# Side-chain replacements in a nanobody against RelE

The target was RelE, the toxin of a bacterial addiction module.

Target sequence: MSWGEVELESEVDEWFDTLDQEDRETAAFHVDLLAERGVLLGEPYTRQLRGKLRDLRLHLHREVVRITCWVAPCRRIILLTAFHEQRMHESAEIERAWRAMQRCIVEAHTADEE

Starting nanobody: QVQLVESGGGLVQAGGSLRLSCAASGFTFSNYDMGWYRQAPGKQRELVAAIYKDGSTDYGDSVKGRFTISRGNAKNTVYLQMNSLSVEDTAVYYCARGLAGPRSSMRERTIAYWGQGTQVTVSS

Predicted complex (target, then binder):
């Protein structure tokens, strides 16, 4: 039984479409792990960045890509942004992902009033 | 390791029927959406049918009413029953597995796992 559902924001969806077959299979394997383990999928697969914001670190054929994510209500894992691991821009990418998460929270809050 | 192996393709006369099977392994079959795509020579690959983990189904417009997708979770197998075949159904048919996620996971751009394909040829 899987833990929950994974949802891709448009940036991650578009990034996924750019991958060759080998890398797409690698990325899909990690998405499968997130769905099966959810909050139990911790280090070394995911780590906390800031508050509810986490990332998933993927070792693809020629590059390392970090996929930012957060666990939304109703056991949903939302994949927010994707960026290549380049240290000089990490803070900007974390801030960008944080803002994307905050937009998701606002949208989920309005939908979650049940 | 995820593996998808199609079988049941072949040559059939127009108006005939075929049943395709896709044996799946390397994952918890009942947790995933599954589907069939096809690609005719010189054409883009297109969705033929999808069967979601909740049991609901979707079909391409050109096959609706003629094809039926089903799954046997105990046998880890997806089936495609193809009736009233015409020459326009000639193609390589591929089994596909969706991502662990919502129904949109059966979009071609997010499919990571494909079978090797099985040829279906419909003669007039």
């Amino acid at each position: 039984m899987s833990w929950g559902e994974v949802e891709l924001e448009s940036e991650v969806d578009e990034w996924f479409d750019t991958l060759d077959q080998e890398d797409r299979e690698t990325a899909a394997f990690h998405v499968d792990l997130l769905a099966e383990r959810g909050v139990l999928l911790g280090e070394p697969y995911t780590r906390q960045l800031r508050g509810k914001l986490r990332d998933l670190r993927l070792h693809l054929h020629r590059e390392v890509v970090r996929i930012t994510c957060w666990v939304a209500p109703c056991r949903r894992i939302i994949l927010l942004t994707a960026f290549h691991e380049q240290r000089m821009h990490e803070s900007a990418e974390i801030e960008r992902a944080w803002r994307a998460m905050q937009r998701c929270i606002v949208e989920a809050h309005t939908a979650d009033e049940e | 390791q995820v593996q998808l192996v199609e079988s049941g393709g072949g040559l059939v006369q127009a108006g005939g029927s075929l049943r395709l099977s896709c044996a799946a392994s390397g994952f918890t079959f009942s947790n995933y959406d599954m589907g069939w795509y096809r690609q005719a020579p010189g054409k883009q690959r297109e969705l033929v049918a999808a069967i979601y983990k909740d049991g609901s189904t979707d079909y391409g417009d050109s096959v609706k009413g003629r094809f039926t997708i089903s799954r046997g979770n105990a046998k880890n197998t997806v089936y495609l029953q193809m009736n009233s075949l015409s020459v326009e159904d000639t193609a390589v048919y591929y089994c596909a597995r969706g991502l662990a996620g919502p129904r949109s996971s059966m979009r071609e751009r997010t499919i990571a796992y494909w079978g090797q394909g099985t040829q279906v040829t419909v003669s007039s």

The site comprised a target strand from Glu5 to Leu8, neighboring loop residues, and helical surface from Asp13 to Glu36. It was largely acidic, with hydrophobic residues including Leu8, Phe16, Ala28 and Val31. Numbering runs sequentially along each chain, without an antibody scheme. All structures and outcomes were model predictions, and experiments might show otherwise.

## 1. Arg107Asn

Arg107Asn in CDR3 lowered predicted affinity relative to the starting design. The arginine had formed a salt bridge with target Asp13, which a short, neutral amide cannot supply. The mutant could not be placed reliably, so its contacts were unknown.

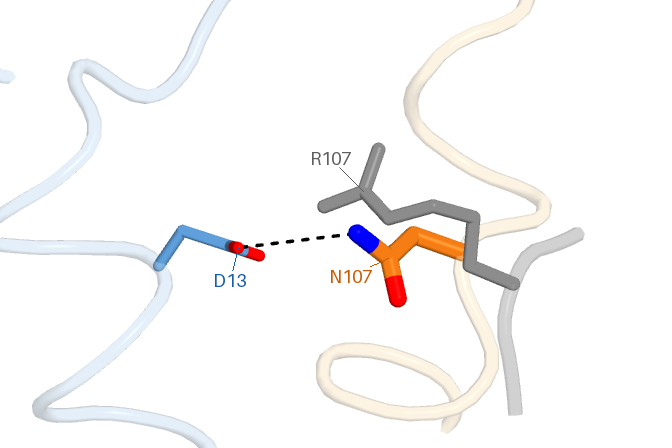
Arg107Asn near target Asp13, with the old side chain gray, the new one orange and target residues blue. In every panel, a dashed line is a polar contact in that particular model; the text goes by what most predictions agree on, which may be fewer bonds.

## 2. Tyr32His

Tyr32His in CDR1 ranked worse than the starting design. The tyrosine had rested against target Asp32. A smaller ring may have offered less support, but the mutant's binding geometry was too uncertain to tell.

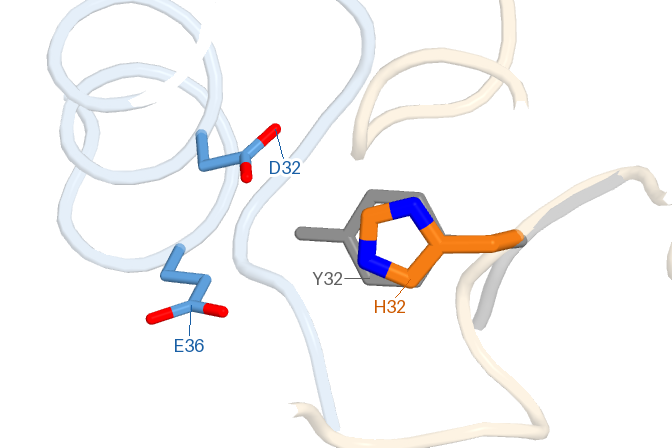
Tyr32His overlaid on the earlier pose, with target Asp32 and Glu36.

## 3. Thr110Ile

With Thr110Ile in CDR3, predicted affinity fell sharply. Threonine had only grazed target Asp13 and Phe16, and no dependable pose emerged for the mutant. Extra hydrophobic bulk may have been hard to accommodate here.

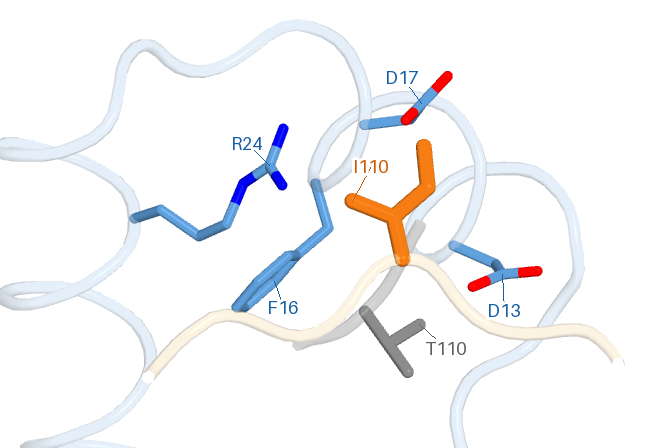
Thr110Ile overlaid on the earlier pose, with target Asp13, Phe16, Asp17 and Arg24.

## 4. Pro102Ser

Pro102Ser in CDR3 increased predicted affinity and became the current lead. Proline had lain against target Glu7, whereas serine hydrogen-bonded to target Asp13. Binder Gly101 gained a backbone-to-backbone bond with target Leu8, the binder Arg103 backbone bonded to Asp13, and binder Asn31 bonded to target Ser2.

In exchange, binder Arg107 and Arg109 lost their Asp13 contacts, and binder Ile111 lost its backbone bond to target Arg24. Removing the rigid proline probably let the loop settle along the strand while the hydroxyl anchored it.

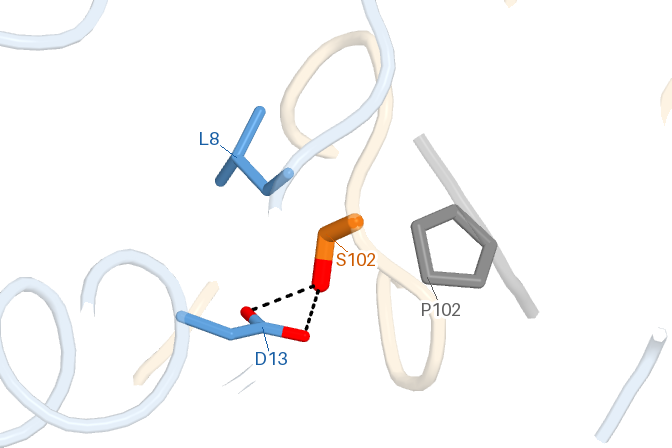
Pro102Ser with the old binder overlaid on the new pose, beside target Leu8 and Asp13.

## 5. Arg109Ile

Arg109Ile in CDR3 was computed to be unfavorable. Isoleucine kept the packing against target Asp17 and the backbone bond to target Arg24, but lost arginine's hydrogen bond to the Asp17 backbone. That loss may have outweighed relief from the nearby positive charge of Arg24.

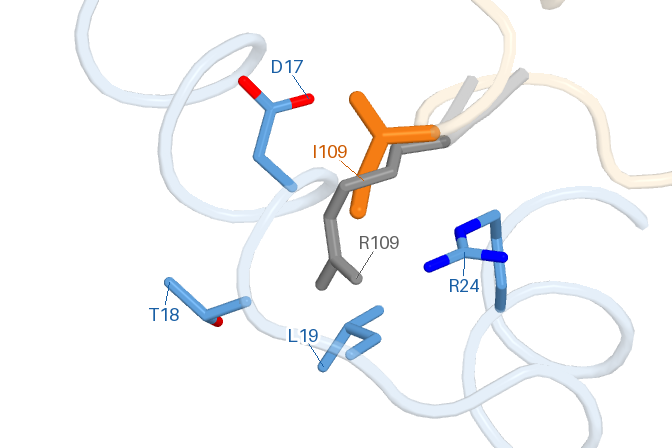
Arg109Ile with target Asp17, Thr18, Leu19 and Arg24.

## 6. Ser102Tyr

Predicted affinity decreased with Ser102Tyr. Tyrosine still hydrogen-bonded to target Asp13 and added packing against target Leu8, but the backbone bonds from binder Gly101 to Leu8 and binder Arg103 to Asp13 disappeared. The ring apparently displaced the surrounding loop.

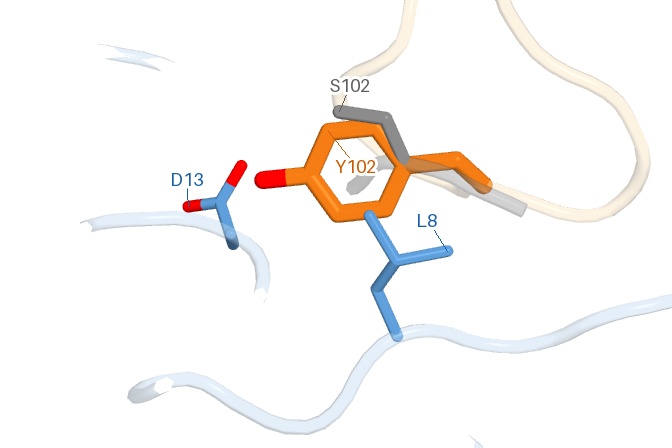
Ser102Tyr with target Leu8 and Asp13.

## 7. Leu99Val

Leu99Val in CDR3 ranked better and was carried forward. Leucine had contacted target Leu8, Phe16, Ala28 and Val31, while valine kept only Phe16. Binder Tyr113 shifted its packing from target Ala28 to Glu25, and framework Trp114 gained a hydrogen bond to target Gln21. These adjustments may have compensated for the smaller hydrophobic contact.

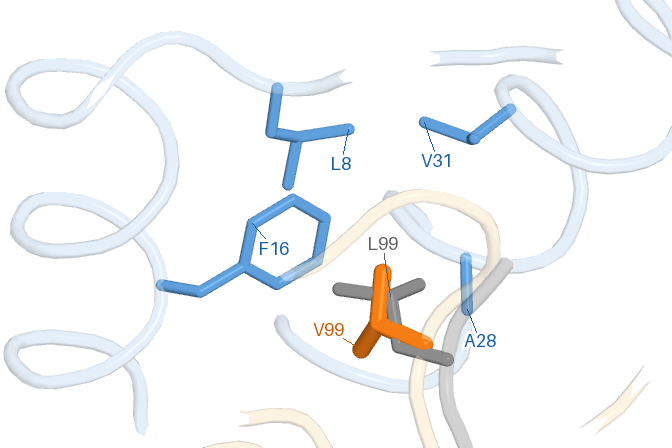
Leu99Val with target Leu8, Phe16, Ala28 and Val31.

## 8. Asn31Ser

Asn31Ser in CDR1 left predicted affinity about the same and was not kept. The hydrogen bond to target Ser2 dwindled to a faint contact, while binder Tyr113 gained a bond to the target Glu25 backbone. Either the changes balanced or the Ser2 bond mattered little.

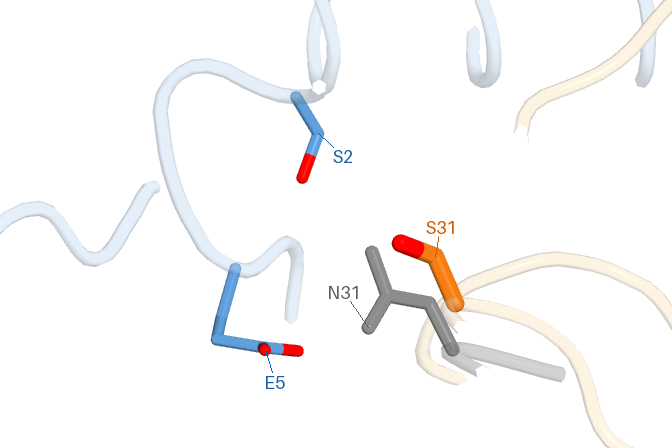
Asn31Ser with target Ser2 and Glu5.

## 9. Thr110Gly

Predicted affinity rose with Thr110Gly, which joined the current lead. Threonine had brushed target Asp13, Phe16, Asp17 and Arg24; glycine only skimmed Asp17, and binder Trp114 gained packing against target Gln21. Together with the isoleucine result, this suggested that the position benefited from minimal bulk or greater backbone freedom.

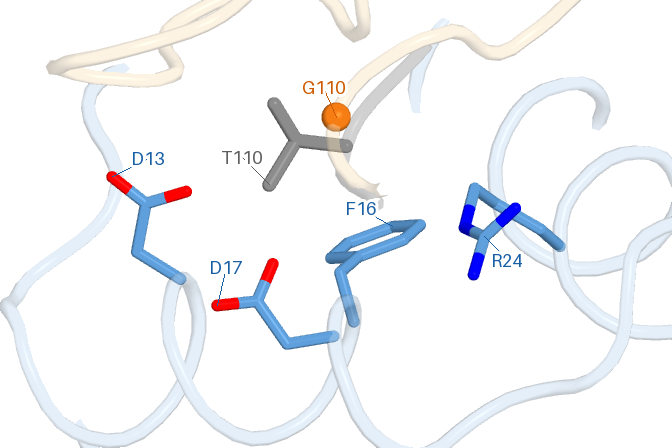
Thr110Gly with target Asp13, Phe16, Asp17 and Arg24.

## 10. Val99Leu

The reversion Val99Leu ranked about level with the current lead, so valine stayed. Leucine again reached target Leu8, Ala28 and Val31 as well as Phe16, and binder Tyr113 regained Ala28. However, binder Arg103 lost its backbone bond to target Asp13, and binder Ile111 and Trp114 each lost a contact with target Gln21. With Gly110 present, the trade appeared even.

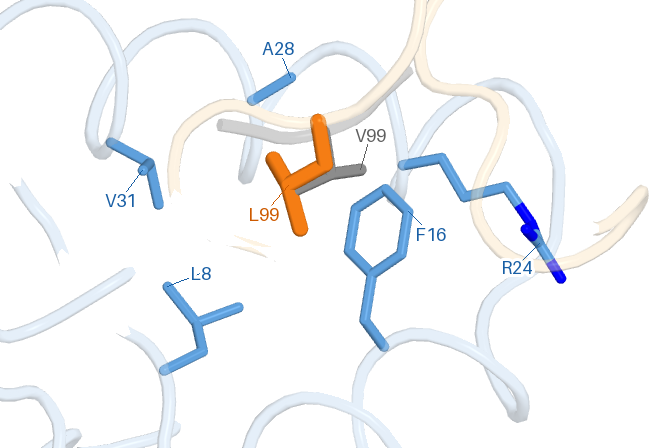
Val99Leu with target Leu8, Phe16, Arg24, Ala28 and Val31.

## 11. Gly101Arg

Gly101Arg in CDR3 was computed to be strongly unfavorable. Arginine formed a salt bridge with target Glu5, but the backbone bond to target Leu8 was lost. So were the bonds from binder Ser102 and Arg103 to target Asp13, and the salt bridge that binder Arg107 by then made with target Asp17. One new charge pair apparently could not replace that network.

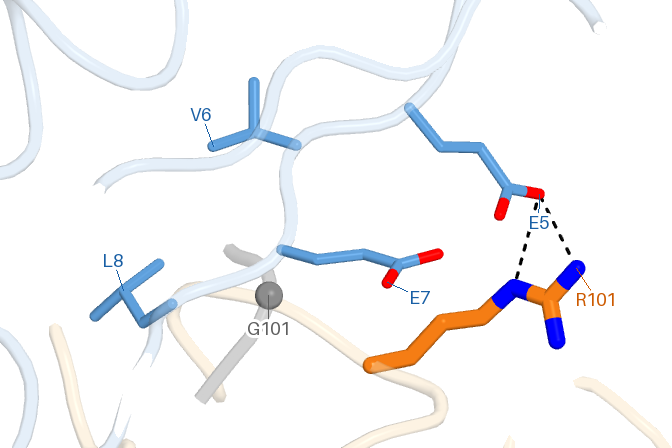
Gly101Arg with target Glu5, Val6, Glu7 and Leu8.

## 12. Ser102Phe

Predicted affinity was much lower with Ser102Phe. The ring lay against target Leu8 and Phe16 but had no hydroxyl for Asp13. Binder Gly101 switched its backbone pairing from target Leu8 to Val6, and binder Arg103 and Ile111 lost backbone bonds, although binder Val99 gained packing. Tyrosine's milder penalty in an earlier lead suggested that both bulk and the missing hydroxyl hurt.

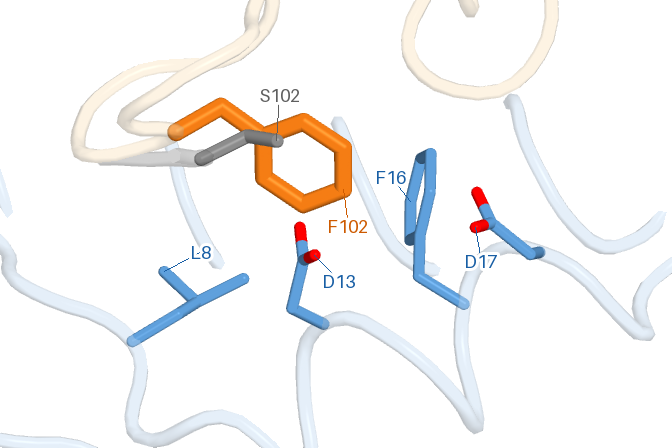
Ser102Phe with target Leu8, Asp13, Phe16 and Asp17.

## 13. Arg109Lys

Arg109Lys made little difference to predicted affinity, and arginine was retained. Lysine preserved the packing against target Asp17 and the backbone bond to target Arg24, but not the hydrogen bonds to the target Asp17 and Leu19 backbones. Those bonds thus seemed dispensable, and isoleucine's earlier penalty more likely reflected its lack of charge or its branched shape.

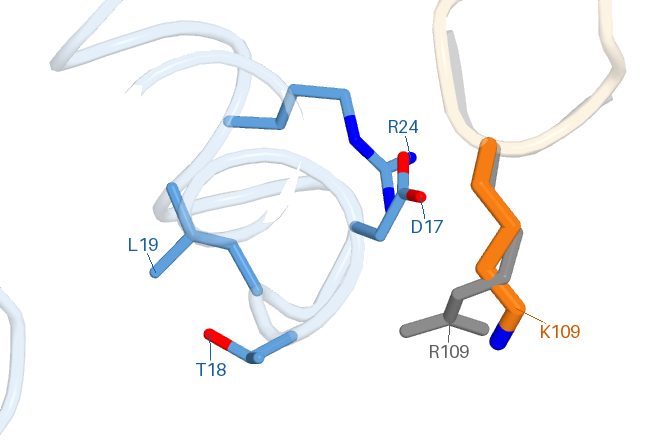
Arg109Lys with target Asp17, Thr18, Leu19 and Arg24.

## 14. Ala100Tyr

Ala100Tyr in CDR3 ranked worse. Alanine had made only light contacts, whereas tyrosine hydrogen-bonded to target Glu5 and the Gly4 backbone and nestled against target Val6 and Ala35. Despite these and other gains, binder Asn31 lost its bond to target Ser2, and target Asp17 lost its salt bridge with binder Arg107 and packing with binder Arg109. Accommodating the ring probably cost more than it returned.

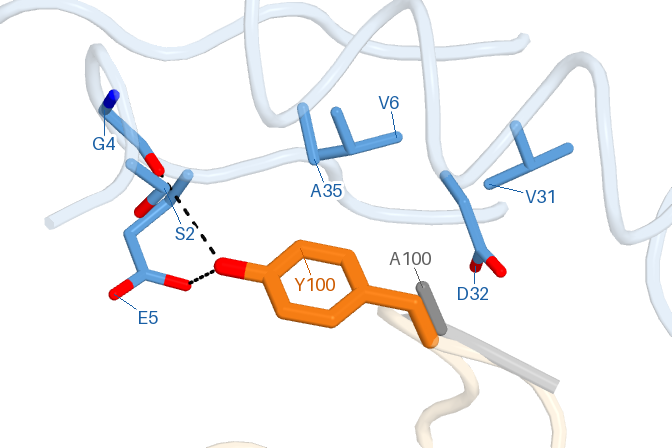
Ala100Tyr with target Ser2, Gly4, Glu5, Val6, Val31, Asp32 and Ala35.

## 15. Gly101Lys

Gly101Lys decreased predicted affinity steeply. Lysine kept the backbone bond to target Leu8, added one to Val6 and leaned on Glu7. Yet binder Arg103 and Ile111 lost their backbone bonds to target Asp13 and Gln21, and binder Tyr32 lost its packing against target Asp32. As with arginine, a long side chain here seemed to disturb the wider interface.

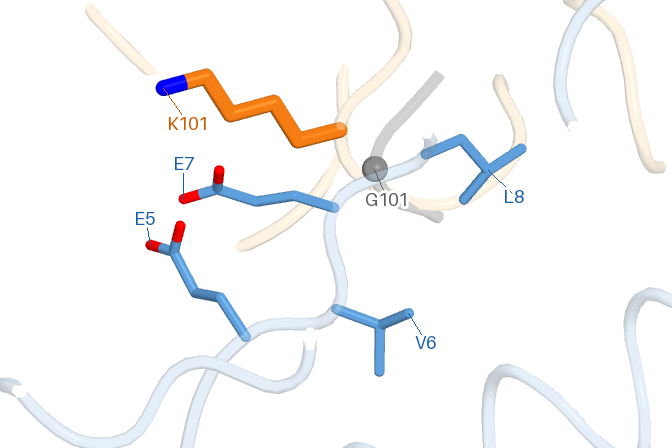
Gly101Lys with target Glu5, Val6, Glu7 and Leu8.

## 16. Tyr32His

Tyr32His, now made in the current lead, gave higher predicted affinity and was kept. Tyrosine had hydrogen-bonded to and packed against target Asp32. Histidine scarcely reached it, while binder Tyr113 gained packing against target Ala28. These contacts did not clearly explain the gain. The same replacement had ranked worse in the starting design, so its effect depended on the intervening CDR3 changes.

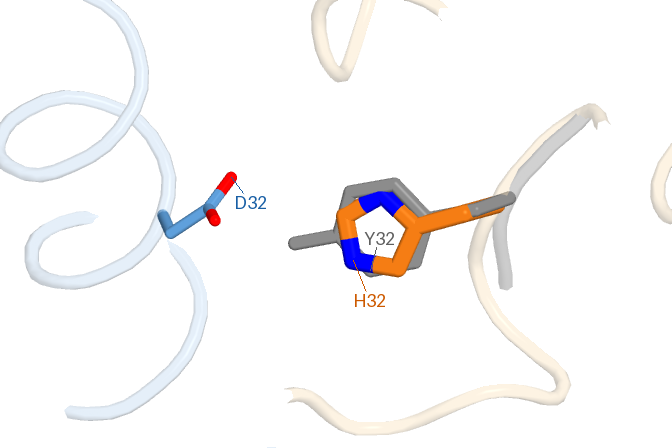
Tyr32His with target Asp32.

## 17. Arg107Phe

Arg107Phe ranked far worse. The salt bridge to target Asp17 vanished, and phenylalanine found no stable partner. Binder Arg103 and Ser104 gained polar contacts, but binder Thr28 and Tyr113 lost hydrogen bonds to target Glu36 and Glu25. Like the asparagine mutant, this pointed to a need for positive charge here.

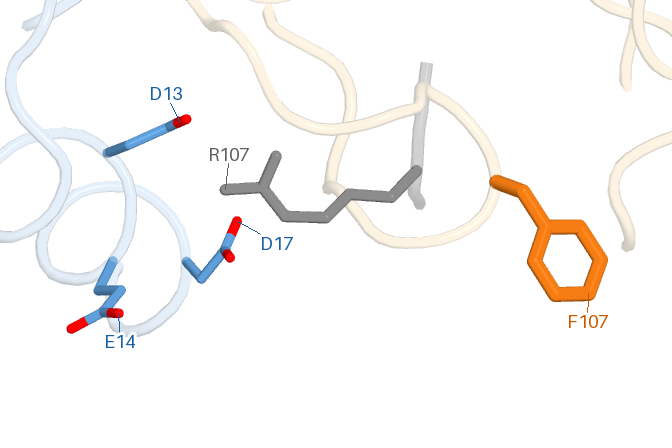
Arg107Phe with target Asp13, Glu14 and Asp17.

## The final design and what the target favors

The best design carried Tyr32His + Leu99Val + Pro102Ser + Thr110Gly. It ranked far better than the start, and its interface was predicted with confidence.

Final sequence: QVQLVESGGGLVQAGGSLRLSCAASGFTFSNHDMGWYRQAPGKQRELVAAIYKDGSTDYGDSVKGRFTISRGNAKNTVYLQMNSLSVEDTAVYYCARGVAGSRSSMRERGIAYWGQGTQVTVSS

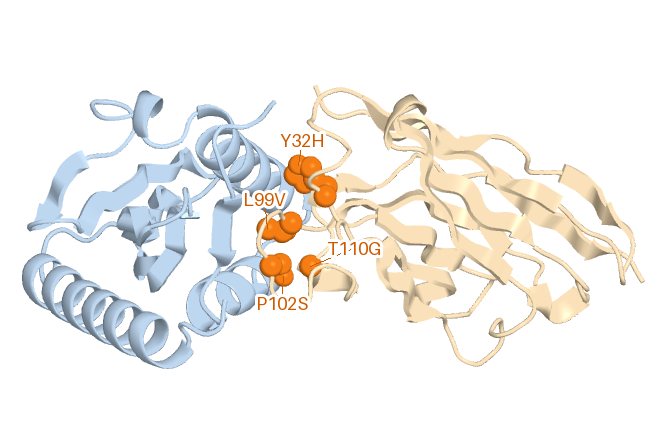
The final complex, with the target pale blue, the binder pale orange and side chains that differ from the start as orange spheres.

The predictions favored a CDR3 held close to the target by backbone hydrogen bonds, with small residues in key places: alanine at 100, glycine at 101 pairing with target Leu8, serine at 102 bonding to target Asp13, and glycine at 110. Position 99 suited an aliphatic side chain against target Phe16, with valine and leucine comparable once Gly110 was present. Histidine at 32 was favored only with the remodeled CDR3.

Near target Asp17, the predictions preferred positive charge, as arginine at 107 and arginine or lysine at 109. Binder Lys53, Arg97 and Arg103 formed further salt bridges with target Glu5, Asp32 and Glu9, and binder residues 111 to 114 engaged target Gln21, Glu25 and Ala28, though none of these binder positions was varied. The replacements to avoid were bulky ones at 100 to 102 or 110 and neutral ones at 107 or 109. Added local contacts generally did not raise predicted affinity when they disrupted the loop's polar network.